Study questions: mutations in a minibinder against the Stc4 reductase domain

The target is the FAD-binding FR-type domain of Stc4, the reductase subunit of stachydrine N-demethylase from Rhizobium meliloti.

Target sequence: SDAEPLECVTRTPEAPNVVTFSFQSPSGALFNHDPGQFVTLELPAPGGPLYRTYTISSAPSRPTALTITVKAQDGSTGTRWMLDNLHKGMRIRAIGPAGKFSIV

Starting binder, the first parent sequence: MMTEKELVEMLKKAMKQAGGDDEKKFKPVFKVLERIFKGIKKGKFSEEILSKAQEEMEEFDDEEQEIFSSAFVKAIKAMQ

The two are predicted to dock like this:
């Protein structure tokens, strides 16, 4: 798996059912991504890991952080888990889009 | 570099592997994947394209979200 750990550093309520999460690499590594890419999160929800994909809202010019904006969905185990459990200091694994891959 | 025909076939395979092989039921998931990966292939990303994709993904139910994410990861790996 190409998944790497991310640490949640902020969570910001934008609206009643909308939260923006910001992440950093625990090692201090920079994110190497192009503008307008996606990240897939591996969520440790009950019943096993779930995968959820979001557009990256942070600018590549600020490569120390990666942000996503999550809108709650009724009955969604992934979204429910994130809103209920994903707080500052917690780590989850993520699979980056093409901008995260090394040149062979 | 994949042709457009090869890209579509790769996406169909990724959908089947993700559990989305009912093409009629999961056509909305496939359409979003196809739009995204055609954009990746052409190197053309705009804020409007990404905003539209995000809005469409937000309308997916839990099953569609899982299939989308699984197929997305499989497709990214197939392009490496």
């Amino acid at each position: 798996s190409d998944a790497e750990p991310l640490e949640c550093v902020t969570r910001t309520p934008e609206a009643p059912n909308v939260v923006t999460f910001s992440f950093q690499s625990p090692s201090g590594a920079l994110f190497n991504h192009d503008p307008g890419q996606f990240v897939t999160l591996e969520l440790p929800a009950p019943g096993g890991p779930l995968y959820r994909t979001y557009t990256i809202s942070s600018a590549p010019s600020r490569p120390t952080a990666l942000t996503i904006t999550v809108k709650a969905q009724d009955g969604s185990t992934g979204t429910r888990w994130m809103l209920d459990n994903l707080h500052k200091g917690m780590r989850i694994r993520a699979i980056g889009p093409a901008g995260k891959f090394s040149i062979v | 570099m994949m042709t457009e025909k090869e890209l579509v076939e790769m996406l169909k395979k990724a959908m089947k592997q993700a559990g989305g092989d009912d093409e009629k039921k999961f056509k909305p998931v496939f359409k979003v994947l196809e739009r995204i990966f055609k954009g990746i292939k052409k190197g053309k990303f705009s804020e409007e394209i990404l905003s539209k994709a995000q809005e469409e993904m937000e309308e997916f139910d839990d099953e569609e979200q899982e299939i989308f994410s699984s197929a997305f990861v499989k497709a990214i790996k197939a392009m490496q």

All structures here are computed models, and every effect on binding is a computed estimate of the interface, not a laboratory measurement.

1. Q: Would you expect F45Y and E59P to destabilise the binder–target complex?
A: Yes, the complex is likely destabilised, and by a large margin, so the parent sequence stays as it is. In the parent, the binder's F45 sits in a loop and only grazes the target's P35 and G36, while E59, in helix 3, has a faint contact with the target's Q73. The model gives no trustworthy placement for the new side chains, so their contacts cannot be read. Neither original contact is strong. A likely reason for the drop is that proline fits poorly inside a helix, though the two mutations are not separated here.

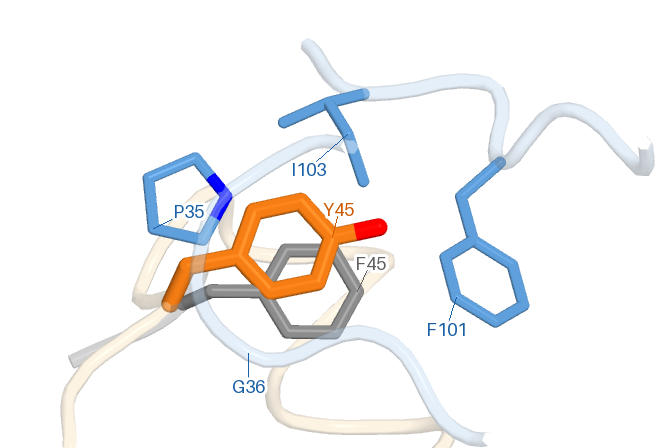
Close-up of F45Y, with the old side chain gray, the new one orange and the target's P35, G36, F101 and I103 blue. Here and below, any dashes link polar atoms that lie close in one sampled model; the description keeps to bonds found in a majority of the models.

2. Q: Do L50V, E66R and F68W weaken the interaction between the binder and the target?
A: Yes, they are predicted to weaken it greatly, and none is kept. In the parent sequence, L50 in helix 3 rests against the target's G36 and F38. In helix 4, E66 contacts the target's L50, hydrogen-bonds to the backbone of Y51 and forms a salt bridge with R52, while F68 covers T53. The new arrangement is too uncertain to interpret. E66R probably hurts, because it sets a positive charge near the target's positive R52, but the three mutations arrive together and the blame cannot be divided.

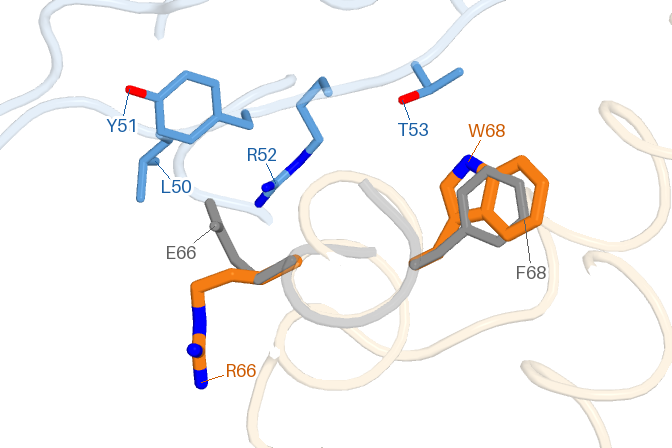
Close-up of E66R and F68W laid onto the earlier design's pose, with the target's L50, Y51, R52 and T53.

3. Q: Could E59R and F72M boost the avidity of the binder for the target?
A: No, they likely reduce binding, and the parent sequence is unchanged. R59 keeps the same faint contact with the target's Q73 that E59 had. The clearer change is in helix 4, where F72 lies against the target's F38 and T53. M72 loses F38 and makes only light contact with T40 and T53. The binder's M57 gains a contact with T53, without rescuing the design. Methionine has no aromatic ring, so it may fill this greasy spot less well, although E59R could also contribute.

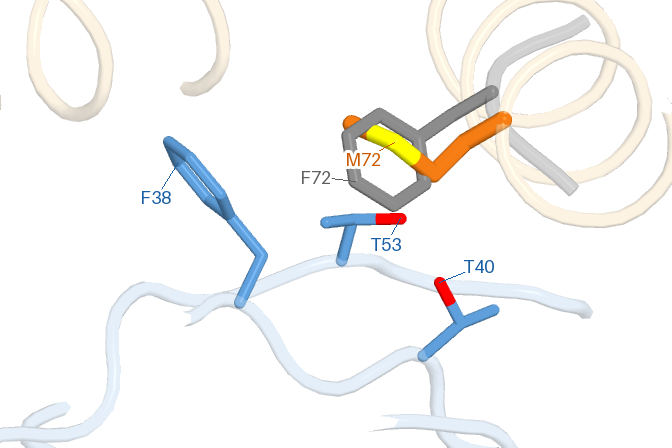
Close-up of F72M, with the target's F38, T40 and T53.

4. Q: Do F45Y, E66D and K77R make this binder a better binder?
A: No, it is predicted to be no different, and the parent sequence is retained. In the loop, Y45 meets the target's G36 more firmly than F45 did. In helix 4, D66 keeps the salt bridge with the target's R52 but loses the packing on L50 and the hydrogen bond to the backbone of Y51. Also in helix 4, K77 only brushes the target's D2, whereas R77 forms a salt bridge with it. Aspartate is shorter than glutamate, which may explain the lost contacts; the gains elsewhere could offset them.

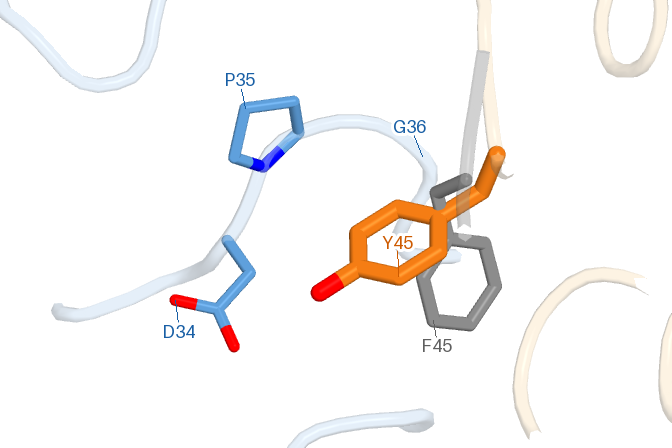
Close-up of F45Y, with the target's D34, P35 and G36.

5. Q: Statement: Q54A, F72V and Q80H would impair recognition of the target. True?
A: True, recognition would likely be impaired, so these mutations are dropped. Q54, in helix 3, hydrogen-bonds to the target's T55; A54 merely grazes it. V72 has only light contact with the target's F38 and T40, where F72 packed firmly on F38 and T53. H80, in the end loop, loses a faint contact with F101. The whole pose moves, and the binder's D62 gains a hydrogen bond to S76 while I76 gains contact with P97. Alanine has no polar group to replace glutamine's, a probable part of the loss.

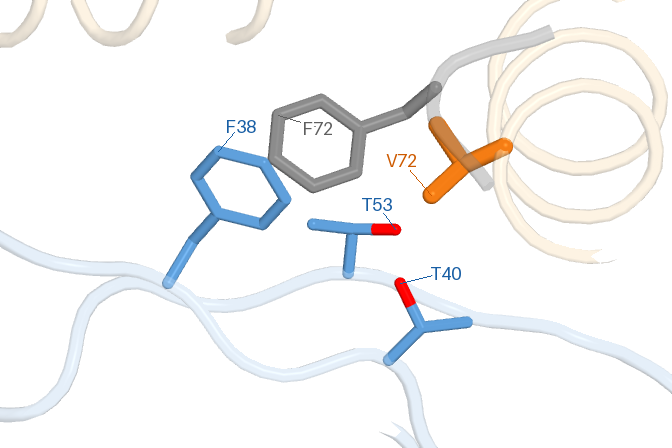
Close-up of F72V, with the target's F38, T40 and T53.

6. Q: Would you expect D62Y, F72L and V73L to destabilise the binder–target complex?
A: Yes, the complex is likely destabilised, and strongly; the parent sequence stands. All three positions are in helix 4. D62 forms a salt bridge with the target's R52 and touches S76, F72 covers F38 and T53, and V73 fits against T40 and I95. The model is not sure enough of the new pose to show what replaces these contacts. Tyrosine carries no negative charge to pair with R52, which probably costs something, but F72L and V73L may matter just as much.

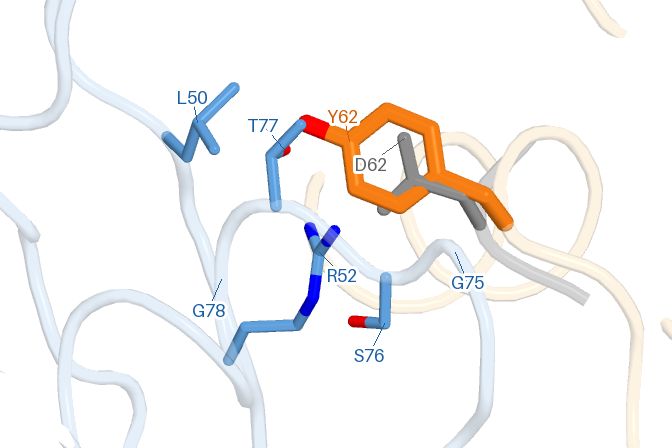
Close-up of D62Y laid onto the earlier design's pose, with the target's R52, G75, S76, T77 and G78 among the residues drawn.

7. Q: Do I36L and L50M weaken the interaction between the binder and the target?
A: Yes, they are predicted to weaken it, and the parent sequence does not change. Both are swaps of one greasy side chain for another. L36, in helix 2, still packs on the target's F38, as I36 did, and M50, in helix 3, still packs on G36 and F38. The binder's Q54 even gains contact with the target's Y54. The listed contacts therefore do not explain the decline. A subtle difference in shape is possible, but nothing here demonstrates it.

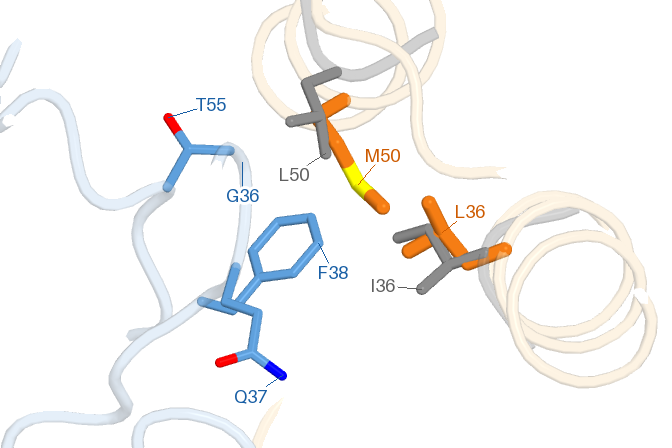
Close-up of I36L and L50M, with the target's G36, Q37, F38 and T55.

8. Q: Could K12R, Q54E and S69A boost the avidity of the binder for the target?
A: No, they likely reduce binding by a large amount, and all three are set aside. K12, in helix 1, has no lasting contact with the target. Q54, in helix 3, hydrogen-bonds to the target's T55. S69, in helix 4, hydrogen-bonds to T53 and to the backbone of Y51 and T53, and also packs on Y51. The modelled pose is too doubtful to say what remains. Alanine lacks serine's hydroxyl and cannot make those side-chain hydrogen bonds, so S69A is a plausible contributor, not a proven one.

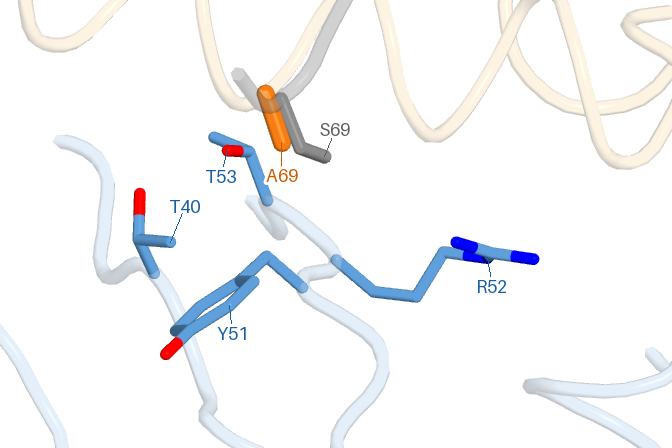
Close-up of S69A, with the target's T40, Y51, R52 and T53.

9. Q: Do F68L and F72H make this binder a better binder?
A: No, a worse one is predicted, and the parent sequence carries on. Both positions are in helix 4. F68 packs on the target's T53, but L68 has no steady contact with the target. H72 does better on paper, keeping F72's contacts with F38 and T53 and adding a hydrogen bond to T40. The pose also shifts, so the effects are hard to separate. Leucine is smaller than phenylalanine, which may be why the T53 contact disappears; evidently the extra hydrogen bond is not enough to compensate.

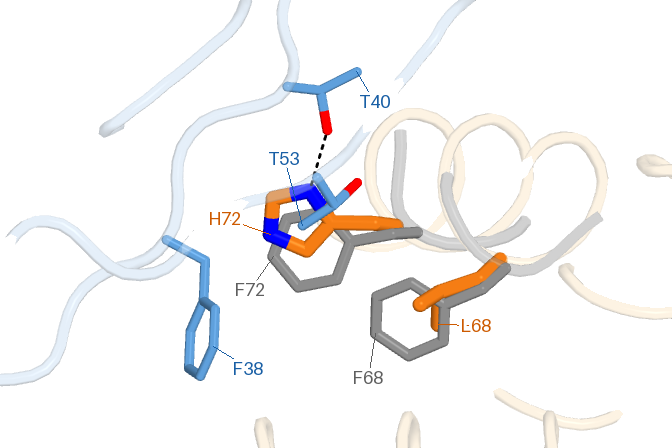
Close-up of F68L and F72H, with the target's F38, T40 and T53.

10. Q: Statement: F45I and S46T would impair recognition of the target. True?
A: Not true; recognition is predicted to improve, and both mutations enter the new parent sequence. The two neighbours sit in a loop at the edge of the interface. F45 had only a slight contact with the target's P35 and G36, and I45 has none that lasts. S46 had no steady contact, and neither does T46. The direct contacts therefore do not account for the gain, and the pair cannot be split. What can be said is that F45's light touch seems dispensable.

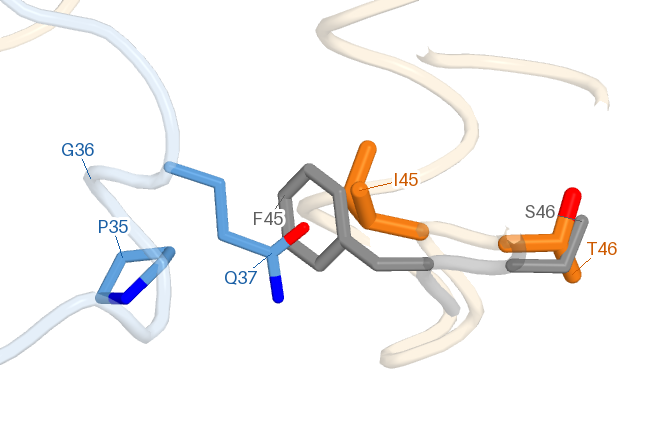
Close-up of F45I and S46T, with the target's P35, G36 and Q37.

11. Q: Would you expect I36R, E58R and E59D to destabilise the binder–target complex?
A: Yes, the complex is likely destabilised, with a large drop, and the parent sequence keeps its original residues here. I36, in helix 2, packs on the target's F38. In helix 3, E58 packs on K71 and its backbone hydrogen-bonds to Q73, while E59 barely reaches Q73. No dependable pose emerges for the mutated design. E58R probably creates repulsion, since it places a positive charge near the target's positive K71. I36R also puts a charge where a greasy side chain was, and the design does not tell the effects apart.

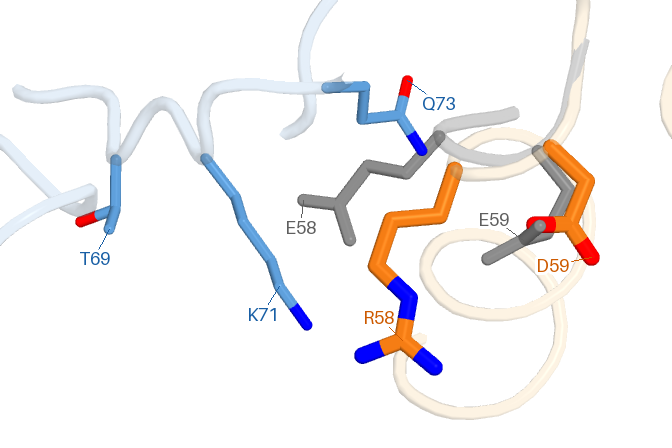
Close-up of E58R and E59D laid onto the earlier design's pose, with the target's T69, K71 and Q73.

12. Q: Do Q54E, F60L and S70L weaken the interaction between the binder and the target?
A: No, the interaction is predicted to tighten, and all three mutations join the parent sequence. E54, in helix 3, keeps Q54's hydrogen bond and packing with the target's T55 but gives up a hydrogen bond to the backbone of T69. L60, in a loop, loses F60's faint contact with Q73. In helix 4, S70 had no steady contact, whereas L70 packs on Y51; the binder's F72 also gains contact with A98. Leucine's greasy surface against Y51 may help, though the gain belongs to the set.

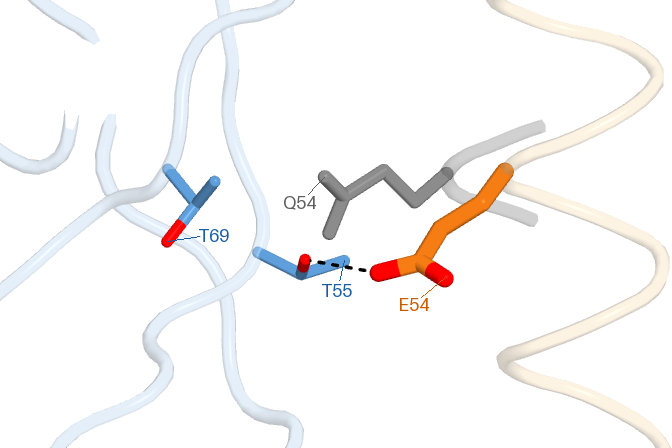
Close-up of Q54E, with the target's T55 and T69.

13. Q: Could K24E, I40K and A53F boost the avidity of the binder for the target?
A: No, binding likely stays level, and the parent sequence is not updated. K24, in a loop, touches nothing on the target before or after its change. I40, in helix 2, packs on the target's G99, a contact K40 loses. F53, in helix 3, reaches F38, T53, Y54 and T55, where A53 reached nothing. Yet the binder's E54 loses its hydrogen bond and packing with T55, and M57 loses T53. The large phenylalanine probably crowds its neighbours, so that new contacts replace old ones.

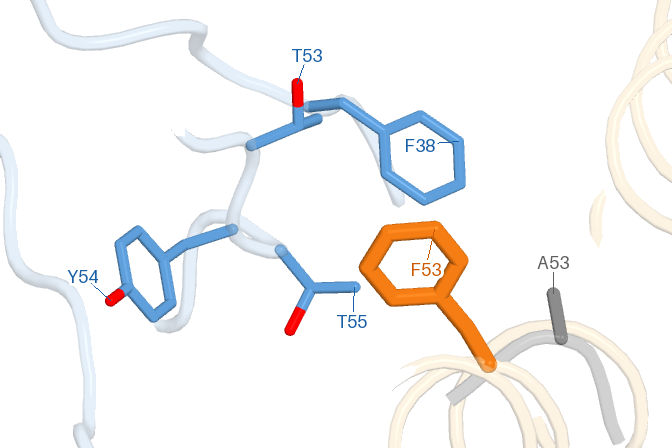
Close-up of A53F, with the target's F38, T53, Y54 and T55.

14. Q: Do E66M and F68R make this binder a better binder?
A: No, a much worse one is predicted, and neither mutation is adopted. In helix 4 of the parent sequence, E66 packs on the target's L50 and Y51, hydrogen-bonds to the backbone of Y51 and forms a salt bridge with R52. F68 packs on T53. The new pose cannot be trusted in detail. Methionine has neither the charge nor the strongly polar group that serves E66, a likely cost, while F68R swaps a greasy ring for a charge. Their shares remain unknown.

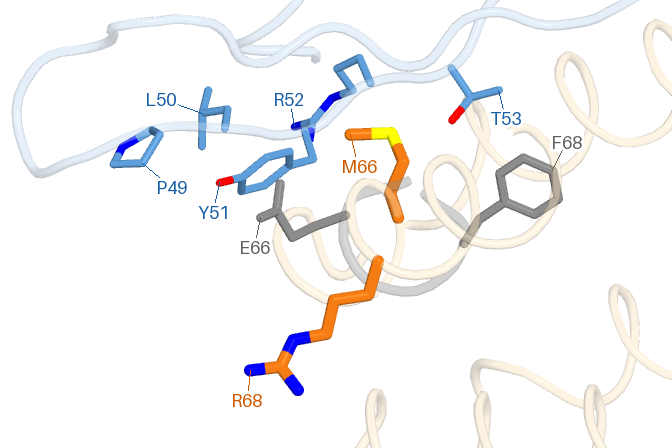
Close-up of E66M and F68R laid onto the earlier design's pose, with the target's L50, Y51, R52 and T53 among the residues drawn.

15. Q: Statement: E59K and E66D would impair recognition of the target. True?
A: True, recognition would likely be impaired, and severely, so the parent sequence remains. K59, in helix 3, loses E59's slight contact with the target's Q73. D66, in helix 4, holds on to L50, the backbone of Y51 and the salt bridge with R52, losing only the packing on Y51. The pose shifts: the binder's L33 and M57 gain F38 and E58 gains packing on Q73, while L50 loses F38. These modest exchanges do not explain so large a drop. E66D also appeared in a design that held level, so it is not clearly the cause.

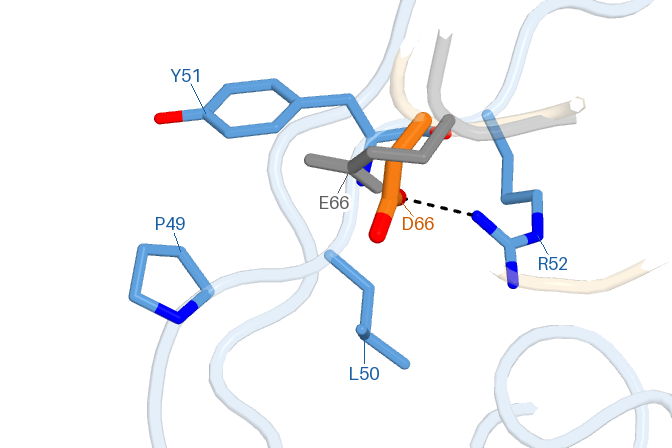
Close-up of E66D, with the target's P49, L50, Y51 and R52.

16. Q: Would you expect I40K, E66Q and I76Q to destabilise the binder–target complex?
A: No, the complex is likely stabilised, and the three mutations pass into the parent sequence. K40, in helix 2, trades I40's packing on the target's G99 for a light touch on Q37. In helix 4, Q66 keeps the contacts with L50 and Y51 and replaces the salt bridge to R52 with a hydrogen bond. Q76 exchanges I76's packing on A98 for packing on P97 and a hydrogen bond to the backbone of G96. The binder's F72 loses A98. Glutamine's polar group allows a hydrogen bond that isoleucine cannot make, which may help, but no single mutation earns the credit.

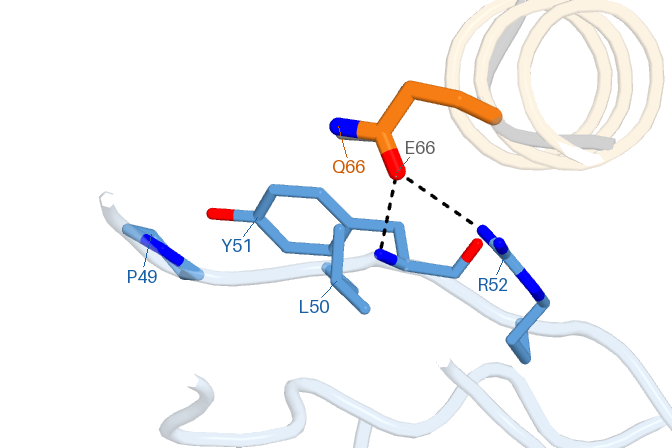
Close-up of E66Q, with the target's P49, L50, Y51 and R52.

17. Q: Do E54S and S69I weaken the interaction between the binder and the target?
A: Yes, they are predicted to weaken it greatly, and the parent sequence is kept. E54, in helix 3, hydrogen-bonds to and packs on the target's T55. S69, in helix 4, hydrogen-bonds to T53 and to the backbone of Y51 and T53, and packs on Y51 and R52. The model cannot place the changed design reliably. Isoleucine has no polar group for those hydrogen bonds and is bulkier than serine, a probable problem, though E54S may add to it.

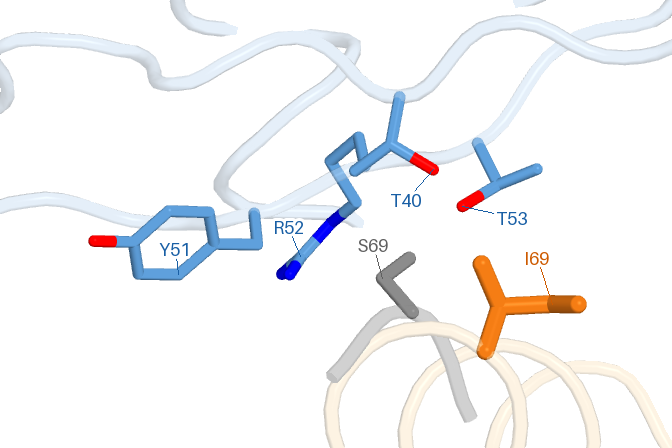
Close-up of S69I, with the target's T40, Y51, R52 and T53.

18. Q: Could E58W, D62E and S69A boost the avidity of the binder for the target?
A: No, they likely reduce binding, and the parent sequence is unaltered. W58, in helix 3, keeps the backbone hydrogen bond to the target's Q73 and adds packing on K71. In helix 4, E62 keeps its hydrogen bonds to T77 and gains S76, but loses D62's salt bridge with R52. A69 still packs on Y51 and R52 but loses every hydrogen bond S69 made. The binder's Q76 also loses the backbone of G96. The missing hydroxyl at position 69 is a likely factor, alongside the lost salt bridge.

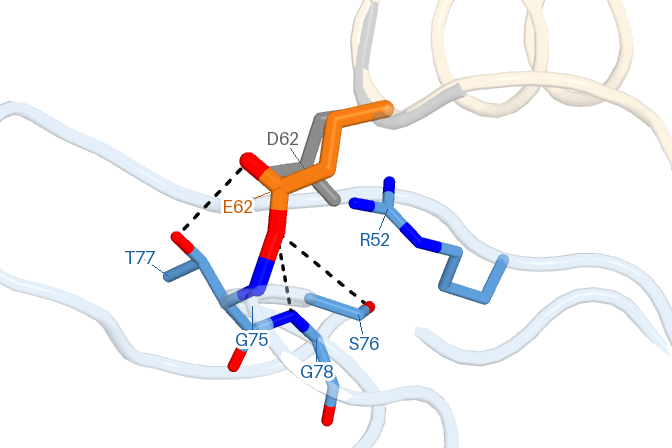
Close-up of D62E, with the target's R52, G75, S76, T77 and G78.

19. Q: Do E54T, F72V and K77W make this binder a better binder?
A: No, a worse one is predicted, and none of the three is carried forward. T54, in helix 3, only skims the target's T55, which E54 held by a hydrogen bond and packing. In helix 4, V72 loses F38 and just touches T40, while W77 swaps a faint contact with D2 for one with P97. The binder's L50 gains T55, but Q76 loses its hydrogen bond to the backbone of G96. Valine is much smaller than phenylalanine and probably leaves F38 poorly covered, though the other mutations may share the cost.

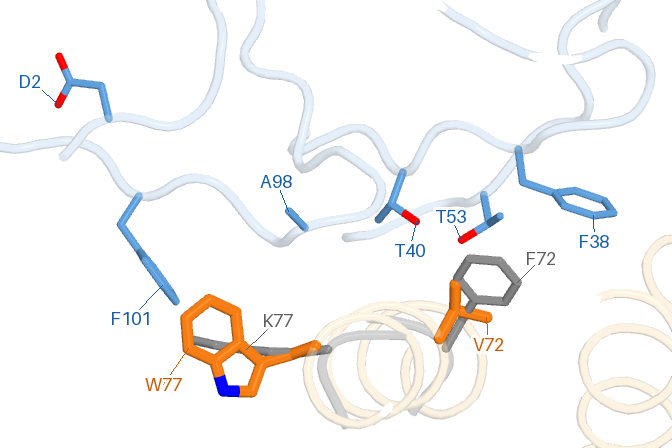
Close-up of F72V and K77W, with the target's D2, F38, T40, T53, A98 and F101 drawn.

The best design overall is the parent sequence formed in question 16. It carries F45I, S46T, Q54E, F60L, S70L, I40K, E66Q and I76Q, and is predicted to be a large improvement on the starting binder.

Best binder sequence: MMTEKELVEMLKKAMKQAGGDDEKKFKPVFKVLERIFKGKKKGKITEEILSKAEEEMEELDDEEQQIFSLAFVKAQKAMQ

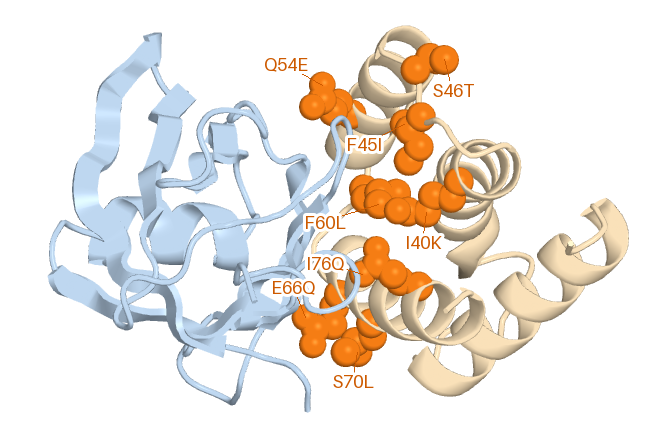
The whole final complex, with the target pale blue, the binder pale orange and the side chains that differ from the start shown as orange spheres.

Q: What does this target want from a binder?
A: The predictions favor a greasy patch flanked by precise polar contacts. The binder's I36, L50 and F72 cover the target's F38, V73 meets T40 and I95, and F68 covers T53. Methionine, valine, leucine and histidine at position 72 all came in weaker designs, as did tryptophan, leucine and arginine at 68. Even the mild pair I36L and L50M scored lower together. Since these changes never came singly, the safest reading is to keep the original residues.

Around the target's Y51 and R52, the predictions favor a small side chain with a hydroxyl at position 69, where alanine and isoleucine both appeared only in weaker designs. Position 66 suits glutamine or glutamate; aspartate gave mixed results, and arginine and methionine came with large losses. Aspartate at 62 pairs with R52 and bonds to T77, and neither tyrosine nor glutamate accompanied a gain. At 54, glutamate holds T55 in the best design, though it also appeared in a failed one; alanine, serine and threonine came only in weaker designs. Leucine at 70 and glutamine at 76 add useful-looking contacts with Y51 and G96, untested alone.

The edges are more forgiving: positions 40 and 45 accept change. What to avoid is positive charge facing R52 or K71, charge in the greasy patch, and proline within helix 3. Position 59 deserves caution too, since every replacement there came in a weaker design, for reasons its faint contact does not reveal.